The starting design was a nanobody directed at the riboflavin biosynthesis protein RibD from Streptomyces, possibly a single domain of it. Residues were numbered sequentially along each chain, without an antibody scheme.

Target sequence: MGYIASGISMSLDGFVTGPGPTRERPLGARGGALRRWLDEPMATGDRVLLAGMRARTGAVVMGRNGYAPYEGGTAGPLGPTPCVVLTHTPPKPDEVGAPEVFTFVTGGIGEALERAGELAGGKDVVLHGASPVQQALRAGLVDELCVSLTPVILGSGTRLFDNLEGVHVQLERLQVVMSPGVTHLRFLVSR

Starting nanobody: QVQLQESGGGLVQAGSSLRLACAATGSDFIIRAMGWYRQAPGKQRGMVAIIKFNGSTSYADSVKGRFTISRDNAKNTVYLQMNSLKPEDTATYYCHARVYLLGSPDFQVNAYWGQGTQVTVSS

Predicted structure:
């Protein structure tokens, strides 16, 4: 059984989007800074880290908002890698441009992760977006947490570590990878 | 590189107990998950029990309530306590580990298997 892991860029003050994310601007105002480290040419350490994460990933779990940019398209955030979309309002079948990639579930984060684990074929399941990460943390289901800490203060937006009242997890540092545009912090969840 | 050493198999009567152990040795690795798979003649190899770094466990439905996996992190060793054994539990039991290799780029994840230990449960 593979790991349930996250990998997400965030500002120094903990935001994964700037304010007002929309379909056209999914990272919100000034949120482009969170992804600048992905611009070509990438630093070697950043490229190696990203390639390794992609190689370990067999399925993705996302919410409806995470799905929106891919609606009607031919692939998900990792191309043909299976994606499970957790939503109470699944799209009509004819609205799904890549039905071989996207599976929709309505029964909560536990069902989504179980389905994604089946699709992952022994590889890892990656949580895409703040809401799936928060739900998996509340359920005690996260194995690895990676944050790509960017040198920006956004001041507002979507917080990664929100809706976690009463949640306490212990982390063990696995790896730190530094480049001029980002610091990647990888943790294992311990108890 | 990582090596897995199994022990504890054997021939027992139905209703008996056995305890399997598997020790992981080597350098520059962290165990992500470790546990047991089994394969009976004519069957595919299947998961029996797995324990992750964070202590969470998973069991095959056929062994829930009878088998318990545990670990000793200081020794990189997992144990499978098998109670109320049935003839259907007869199989070769394989230790399995998935690890981060700390000396590799991006801490590559590798899978390792033990040689297998035979468990035979007579009626």
């Amino acid at each position: 059984m593979g790991y349930i892991a996250s990998g997400i860029s965030m500002s120094l003050d903990g935001f994964v989007t700037g304010p007002g994310p929309t379909r056209e601007r999914p990272l919100g105002a000034r949120g482009g800074a969170l992804r600048r480290w992905l611009d070509e040419p990438m630093a070697t350490g950043d490229r190696v880290l990203l390639a390794g994460m992609r190689a370990r990933t067999g399925a993705v779990v996302m919410g409806r908002n995470g799905y929106a940019p891919y609606e009607g398209g031919t692939a998900g955030p990792l191309g043909p890698t299976p994606c499970v979309v957790l939503t109470h309002t699944p799209p009509k079948p004819d609205e799904v441009g890549a039905p071989e990639v996207f599976t929709f579930v309505t029964g909560g984060i536990g069902e989504a992760l179980e389905r994604a684990g089946e699709l992952a074929g022994g590889k890892d399941v990656v949580l895409h977006g703040a809401s799936p990460v928060q739900q998996a943390l509340r359920a005690g289901l996260v194995d690895e947490l990676c944050v790509s800490l960017t040198p920006v203060i956004l001041g507002s937006g979507t917080r990664l570590f929100d809706n976690l009242e009463g949640v306490h997890v212990q982390l063990e540092r696995l790896q730190v990878v530094m480049s001029p545009g980002v610091t990647h912090l990888r943790f294992l969840v311990s108890r | 590189q990582v090596q897995l050493q199994e022990s504890g198999g054997g021939l027992v009567q139905a209703g008996s107990s056995l305890r399997l152990a598997c020790a992981a040795t080597g350098s520059d690795f962290i165990i992500r998950a470790m546990g047991w798979y089994r394969q009976a003649p004519g069957k595919q190899r299947g998961m029996v029990a797995i324990i992750k770094f964070n202590g969470s466990t998973s069991y095959a439905d056929s062994v829930k309530g009878r088998f318990t996996i545990s670990r000793d992190n200081a020794k990189n060793t997992v144990y499978l306590q098998m109670n109320s054994l049935k003839p259907e539990d007869t199989a070769t039991y394989y230790c399995h580990a998935r690890v981060y290799l700390l000396g590799s780029p991006d801490f590559q994840v590798n899978a390792y298997w033990g040689q297998g230990t035979q468990v035979t449960v007579s009626s």

All structures here were computed, so every effect on binding is a prediction, not a measurement.

In CDR1, the nanobody's Arg32 lay against the target's Tyr3 and formed a salt bridge with Asp124. In CDR2, Lys52 and Asn54 shared the target's Asp143, while Phe53 covered Glu172, Leu188, Val189 and Ser190. From CDR3, Tyr100 rested on the target's Tyr3, Leu174 and Leu188 and hydrogen-bonded to Glu144. Asp106 paired with the target's Arg56 and Arg186, Phe107 lay over Leu174 and Gln175, and Val109 touched Arg56.

The first mutant, K52R, was predicted to bind far more weakly than the start. Lys52 had reached the backbone of the target's Gly2, leaned on Tyr3 and formed a salt bridge with Asp143. With arginine, no reliable binding arrangement emerged. The charge was unchanged, so the broader guanidinium group may have fitted poorly in these surroundings.

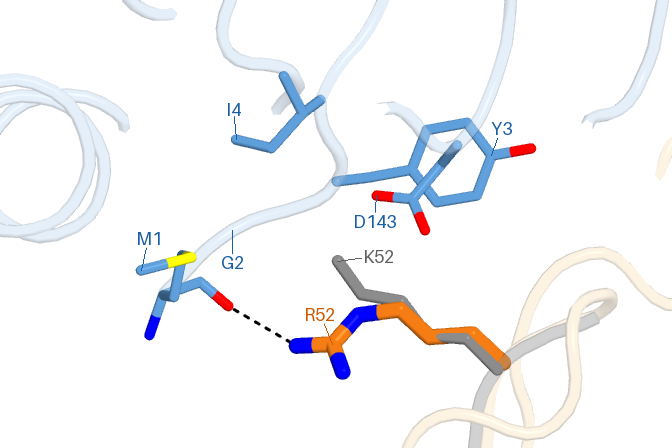
K52R beside the target's Gly2, Tyr3 and Asp143, with the old side chain gray, the new one orange and target residues blue. Each close-up shows one of several predicted models, with close polar atoms joined by dashes; a bond that most other predictions lack is treated as absent in the text.

N54H with F107Y ranked worse. His54 kept the hydrogen bond to the target's Asp143 and added a backbone bond to Arg191, and Tyr107 covered Leu174 and Gln175 as phenylalanine had. However, the nanobody's Asp106 lost its salt bridges to the target's Arg56 and Arg186, a possible cost that could not be assigned to either swap.

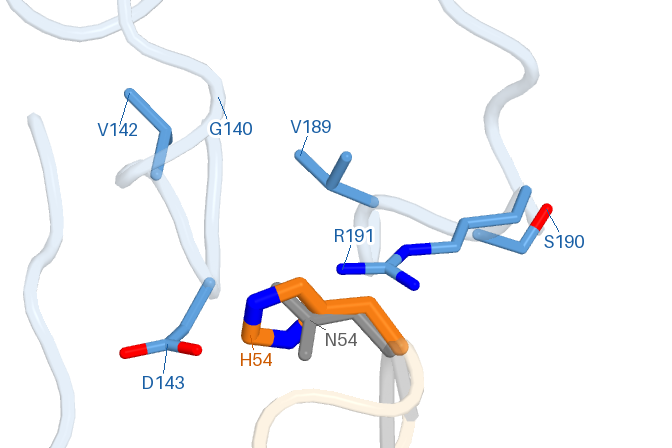
N54H near the target's Asp143 and Arg191.

Combining R32H and F53L was expected to hurt badly, and the mutant could not be placed with confidence. Histidine is shorter than arginine and mostly neutral, making it a poor partner for the target's Asp124. Leucine offers less flat surface than phenylalanine to the patch around Leu188. Either loss could have been responsible.

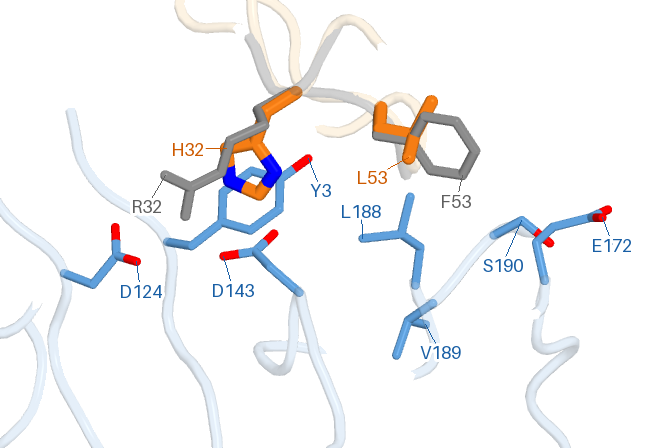
R32H and F53L, overlaid on the earlier design's pose, near the target's Tyr3, Asp124 and Leu188.

I30R came out far behind in the prediction. Ile30 had only grazed the target's Leu174 and Leu188, whereas arginine formed a salt bridge with Glu172, and the nanobody's Arg32 gained one with Glu144. Meanwhile Phe53 left the target's Ser190, Tyr100 left Tyr3, and Asp106 lost its pairing with the target's Arg56. The new ion pairs apparently did not offset the disturbance around them.

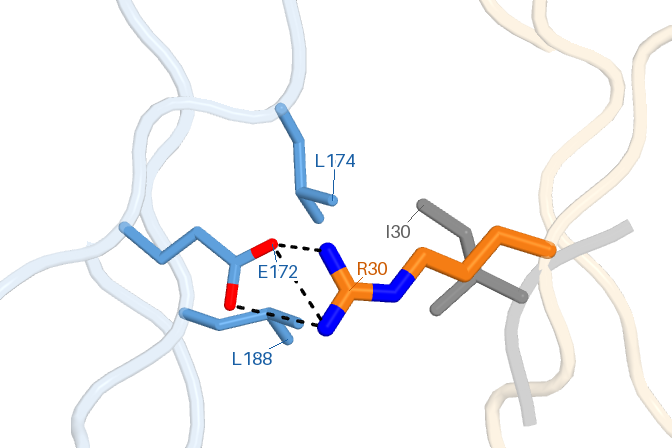
I30R beside the target's Glu172, Leu174 and Leu188.

A33G plus R98H was predicted to stabilize the complex and became the running best. Ala33 had made no lasting contact, but Gly33 formed a backbone hydrogen bond to the target's Tyr3, as Arg32 had previously. Arg98 had merely brushed the target's Gly122, while His98 settled against Tyr3. Together, the swaps may have made a snugger seat for that tyrosine, although Tyr100 no longer touched it and Asp106 lost its salt bridge to Arg186.

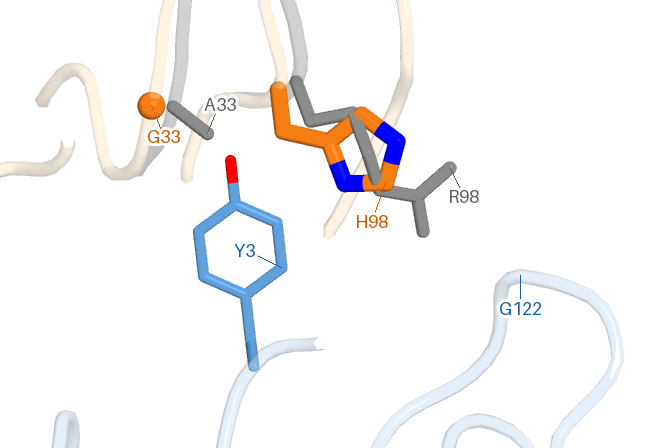
A33G and R98H with the target's Tyr3 and Gly122.

The mutant carrying F53V and V109E ranked far worse than the running best and had no dependable pose. Valine has much less reach than the ring that had spanned the target's Glu172, Leu188 and Ser190. Glutamate might in principle have paired with the target's Arg56, which Val109 had touched, but the two effects could not be separated.

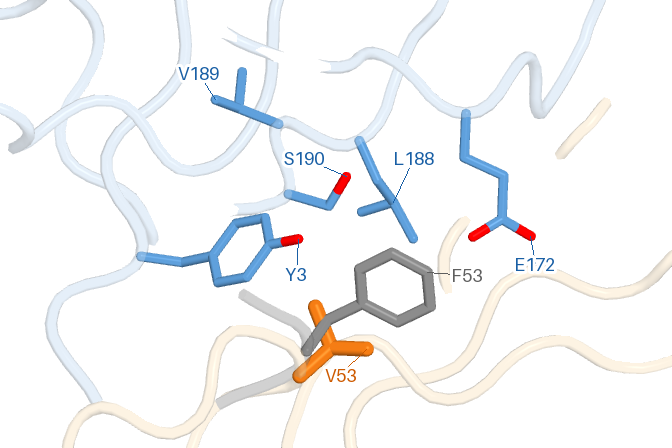
F53V facing the target's Glu172, Leu188 and Ser190.

Much weaker binding was predicted for F53A with Y100R. The swaps removed both aromatic rings resting on the target's Leu188, along with the tyrosine hydroxyl bonded to Glu144, and no convincing complex formed. Arginine could also have brought an unwelcome charge near the target's Leu174 and Arg186.

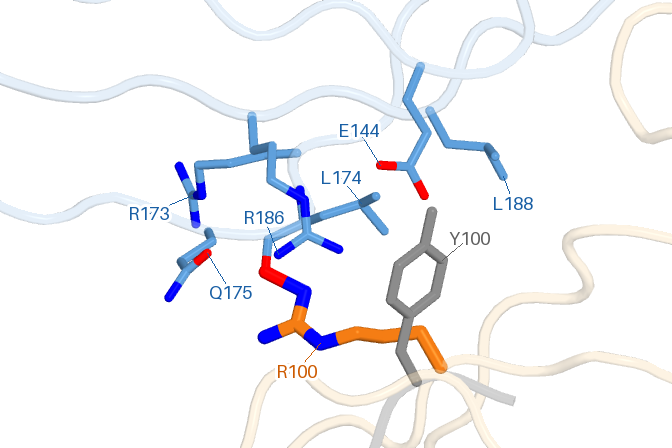
Y100R among the target's Glu144, Leu174, Arg186 and Leu188.

G33E and S58D together were predicted to destabilize the complex severely, leaving its arrangement uncertain. Gly33 had held the target's Tyr3 through its backbone, and Ser58 had only skimmed Met1. Glutamate may have crowded the tyrosine, and the added negative charge may have suited this acidic part of the target poorly.

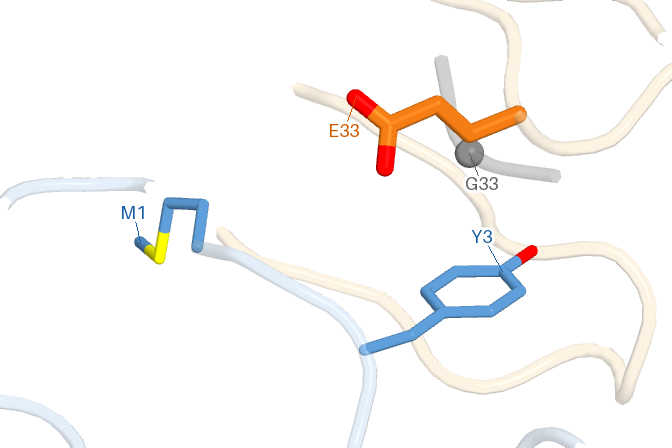
G33E next to the target's Met1 and Tyr3.

S56R paired with F107V ranked better, and both swaps joined the running best. The nanobody's Ser56 had lacked a steady partner, while the longer arginine reached the target's Leu141. Val107 still touched Leu174 and Gln175, suggesting that a ring was unnecessary there. Ile30 also settled onto the target's Leu188. The gain came even though Asp106 lost its backbone bond to Arg186 and the nanobody's Arg32 sat near the like charge of the target's Arg56.

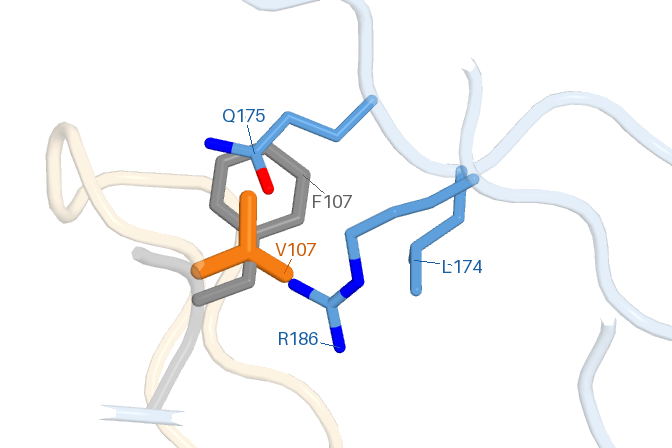
F107V beside the target's Leu174, Gln175 and Arg186.

For R32Y with K52E, the prediction fell far behind and gave no trustworthy pose. Arg32 had been pairing with the target's Asp124 and Glu144, and Lys52 with Asp143. Removing one positive charge and reversing the other probably turned attraction to this acidic cluster into repulsion.

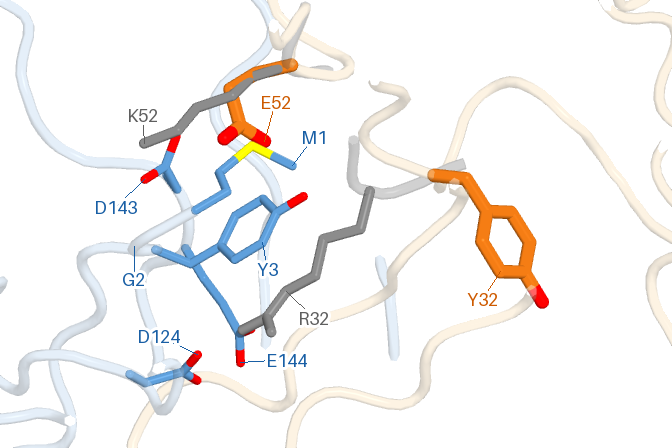
R32Y and K52E, overlaid on the earlier design's pose, near the target's Asp124, Asp143 and Glu144.

N54S was predicted to bind more tightly and was carried forward. Asn54 had hydrogen-bonded to the target's Asp143 and the Val142 backbone, and had touched Val189. Serine kept the bond to Asp143, nestled against it and added a backbone bond to Arg191. The nanobody's Arg56 also moved onto Asp143, while Lys52 gave up its salt bridge there and bonded to the Met1 backbone. The smaller side chain plausibly let CDR2 sit more comfortably.

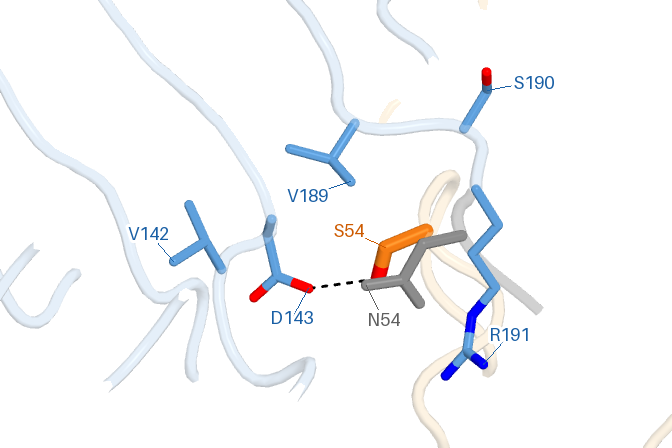
N54S among the target's Val142, Asp143, Val189 and Arg191.

I30R combined with F53S ranked far worse. Arg30 again paired with the target's Glu172 and stayed on Leu188. Ser53 touched Leu188 and bonded to the Val189 backbone, but lacked the ring's coverage of Glu172 and Ser190. Ser54 also lost its hold on Asp143, although Lys52 regained its salt bridge there. The polar gains seemed a poor trade for the lost packing.

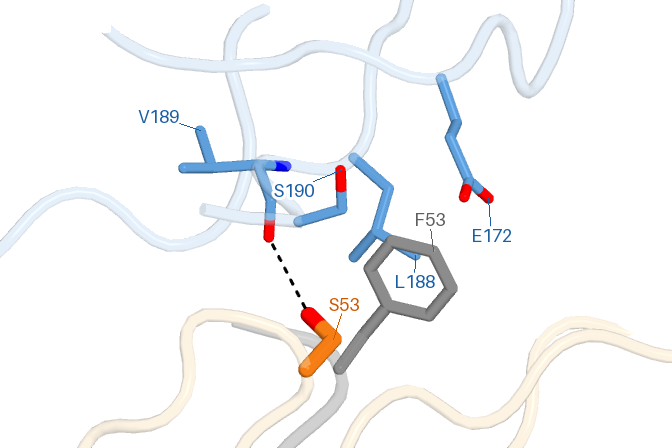
F53S facing the target's Glu172, Leu188, Val189 and Ser190.

Joining I30R with K52R left predicted binding essentially unchanged, so the running best stood. Arg30 paired with the target's Glu172 while touching Leu188. Arg52 remained on Tyr3 and bonded to the backbone of Gly2 instead of Met1. Each swap alone had ranked far worse in the starting design, so their effects appeared to depend on the surrounding residues. The contacts did not reveal why.

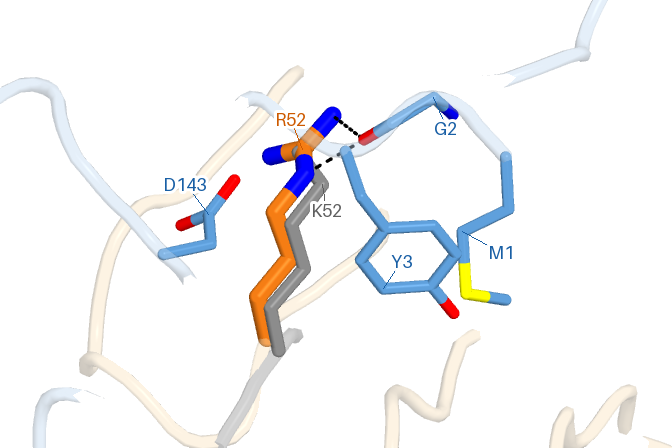
K52R beside the target's Met1, Gly2, Tyr3 and Asp143.

D28N with F53S was expected to hurt. Neither residue at position 28 made steady contact. Ser53 replaced the ring's broad packing with a touch on the target's Leu188 and hydrogen bonds to the backbones of Val189 and Arg191, and Ile50 and His98 lost contact with the target's Met1. The missing ring was the likelier cause, though it was not tested alone.

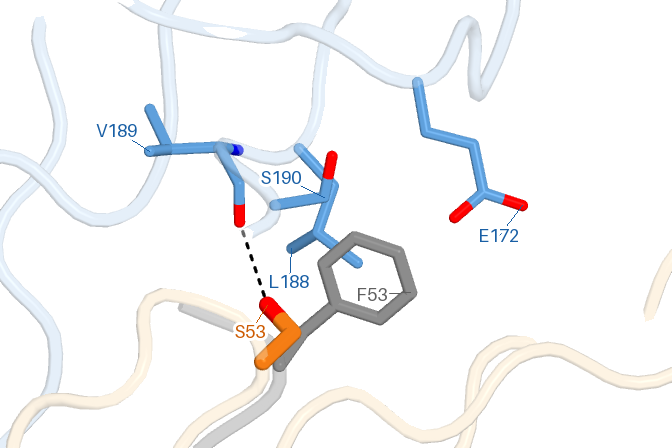
F53S near the target's Leu188, Val189 and Ser190.

The mutant with F53S and V107L also came out behind in the prediction. Leu107 reached the target's Leu174 as well as Gln175, where Val107 by then touched only Gln175. Ser53 bonded to the Val189 backbone but retained none of the phenylalanine's packing, which the extra CDR3 contact apparently could not replace.

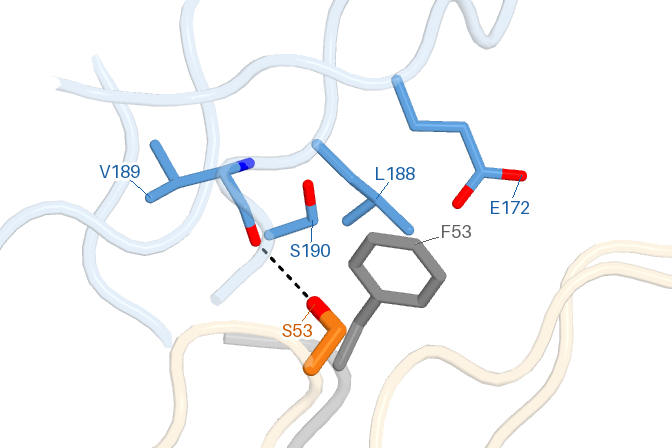
F53S with the target's Glu172, Leu188, Val189 and Ser190.

G33S together with Y100F was predicted to bind much more weakly. Ser33 lost glycine's backbone bond to the target's Tyr3. Phe100 stayed on Leu174 and Leu188 and touched Tyr3, but without a hydroxyl it could not hydrogen-bond to Glu144 and Arg186. Elsewhere, Arg32 lost its salt bridge to Glu144 and Ser54 its bond to Asp143. Either swap might have unsettled this polar network.

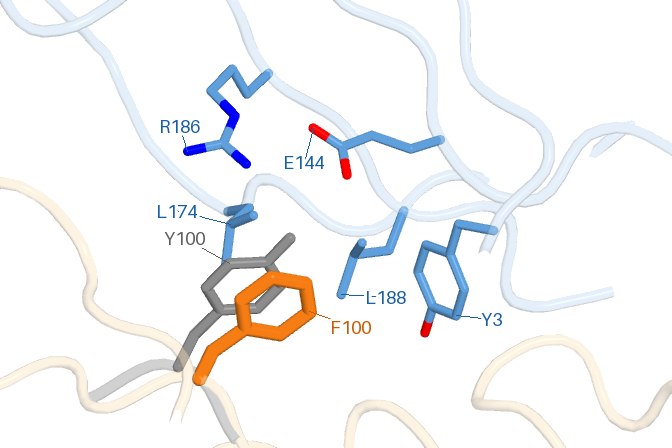
Y100F among the target's Tyr3, Glu144, Leu174, Arg186 and Leu188.

The best design overall carried A33G, R98H, S56R, F107V and N54S. It ranked far better than the start, and its interface was modeled with confidence.

Final nanobody: QVQLQESGGGLVQAGSSLRLACAATGSDFIIRGMGWYRQAPGKQRGMVAIIKFSGRTSYADSVKGRFTISRDNAKNTVYLQMNSLKPEDTATYYCHAHVYLLGSPDVQVNAYWGQGTQVTVSS

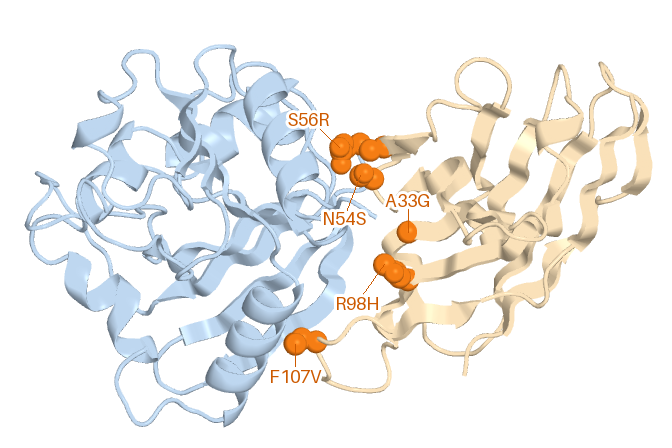
The final complex, with the target pale blue, the nanobody pale orange and side chains that differ from the start as orange spheres.

The predictions favored a nanobody that enclosed the target's Tyr3, with glycine at position 33 and histidine at 98. They favored positive side chains at 32, facing the target's Asp124 and Glu144, and at 56, which ended up paired with Asp143. Position 52 suited lysine against the target's N-terminus, and 54 suited a small hydrogen-bonding serine beside Asp143. The patch around the target's Leu188 appeared to want aromatic cover from Phe53 and Tyr100, with the tyrosine hydroxyl reaching Glu144 and Arg186. A modest hydrophobic residue sufficed at 107.

The predictions argued against shrinking Phe53, enlarging Gly33, replacing Tyr100 or Arg32, and bringing negative charge toward the acidic cluster, although all that evidence came from paired swaps. A salt bridge from position 30 to the target's Glu172 never improved the ranking, so a new ion pair was not in itself a sign of tighter predicted binding.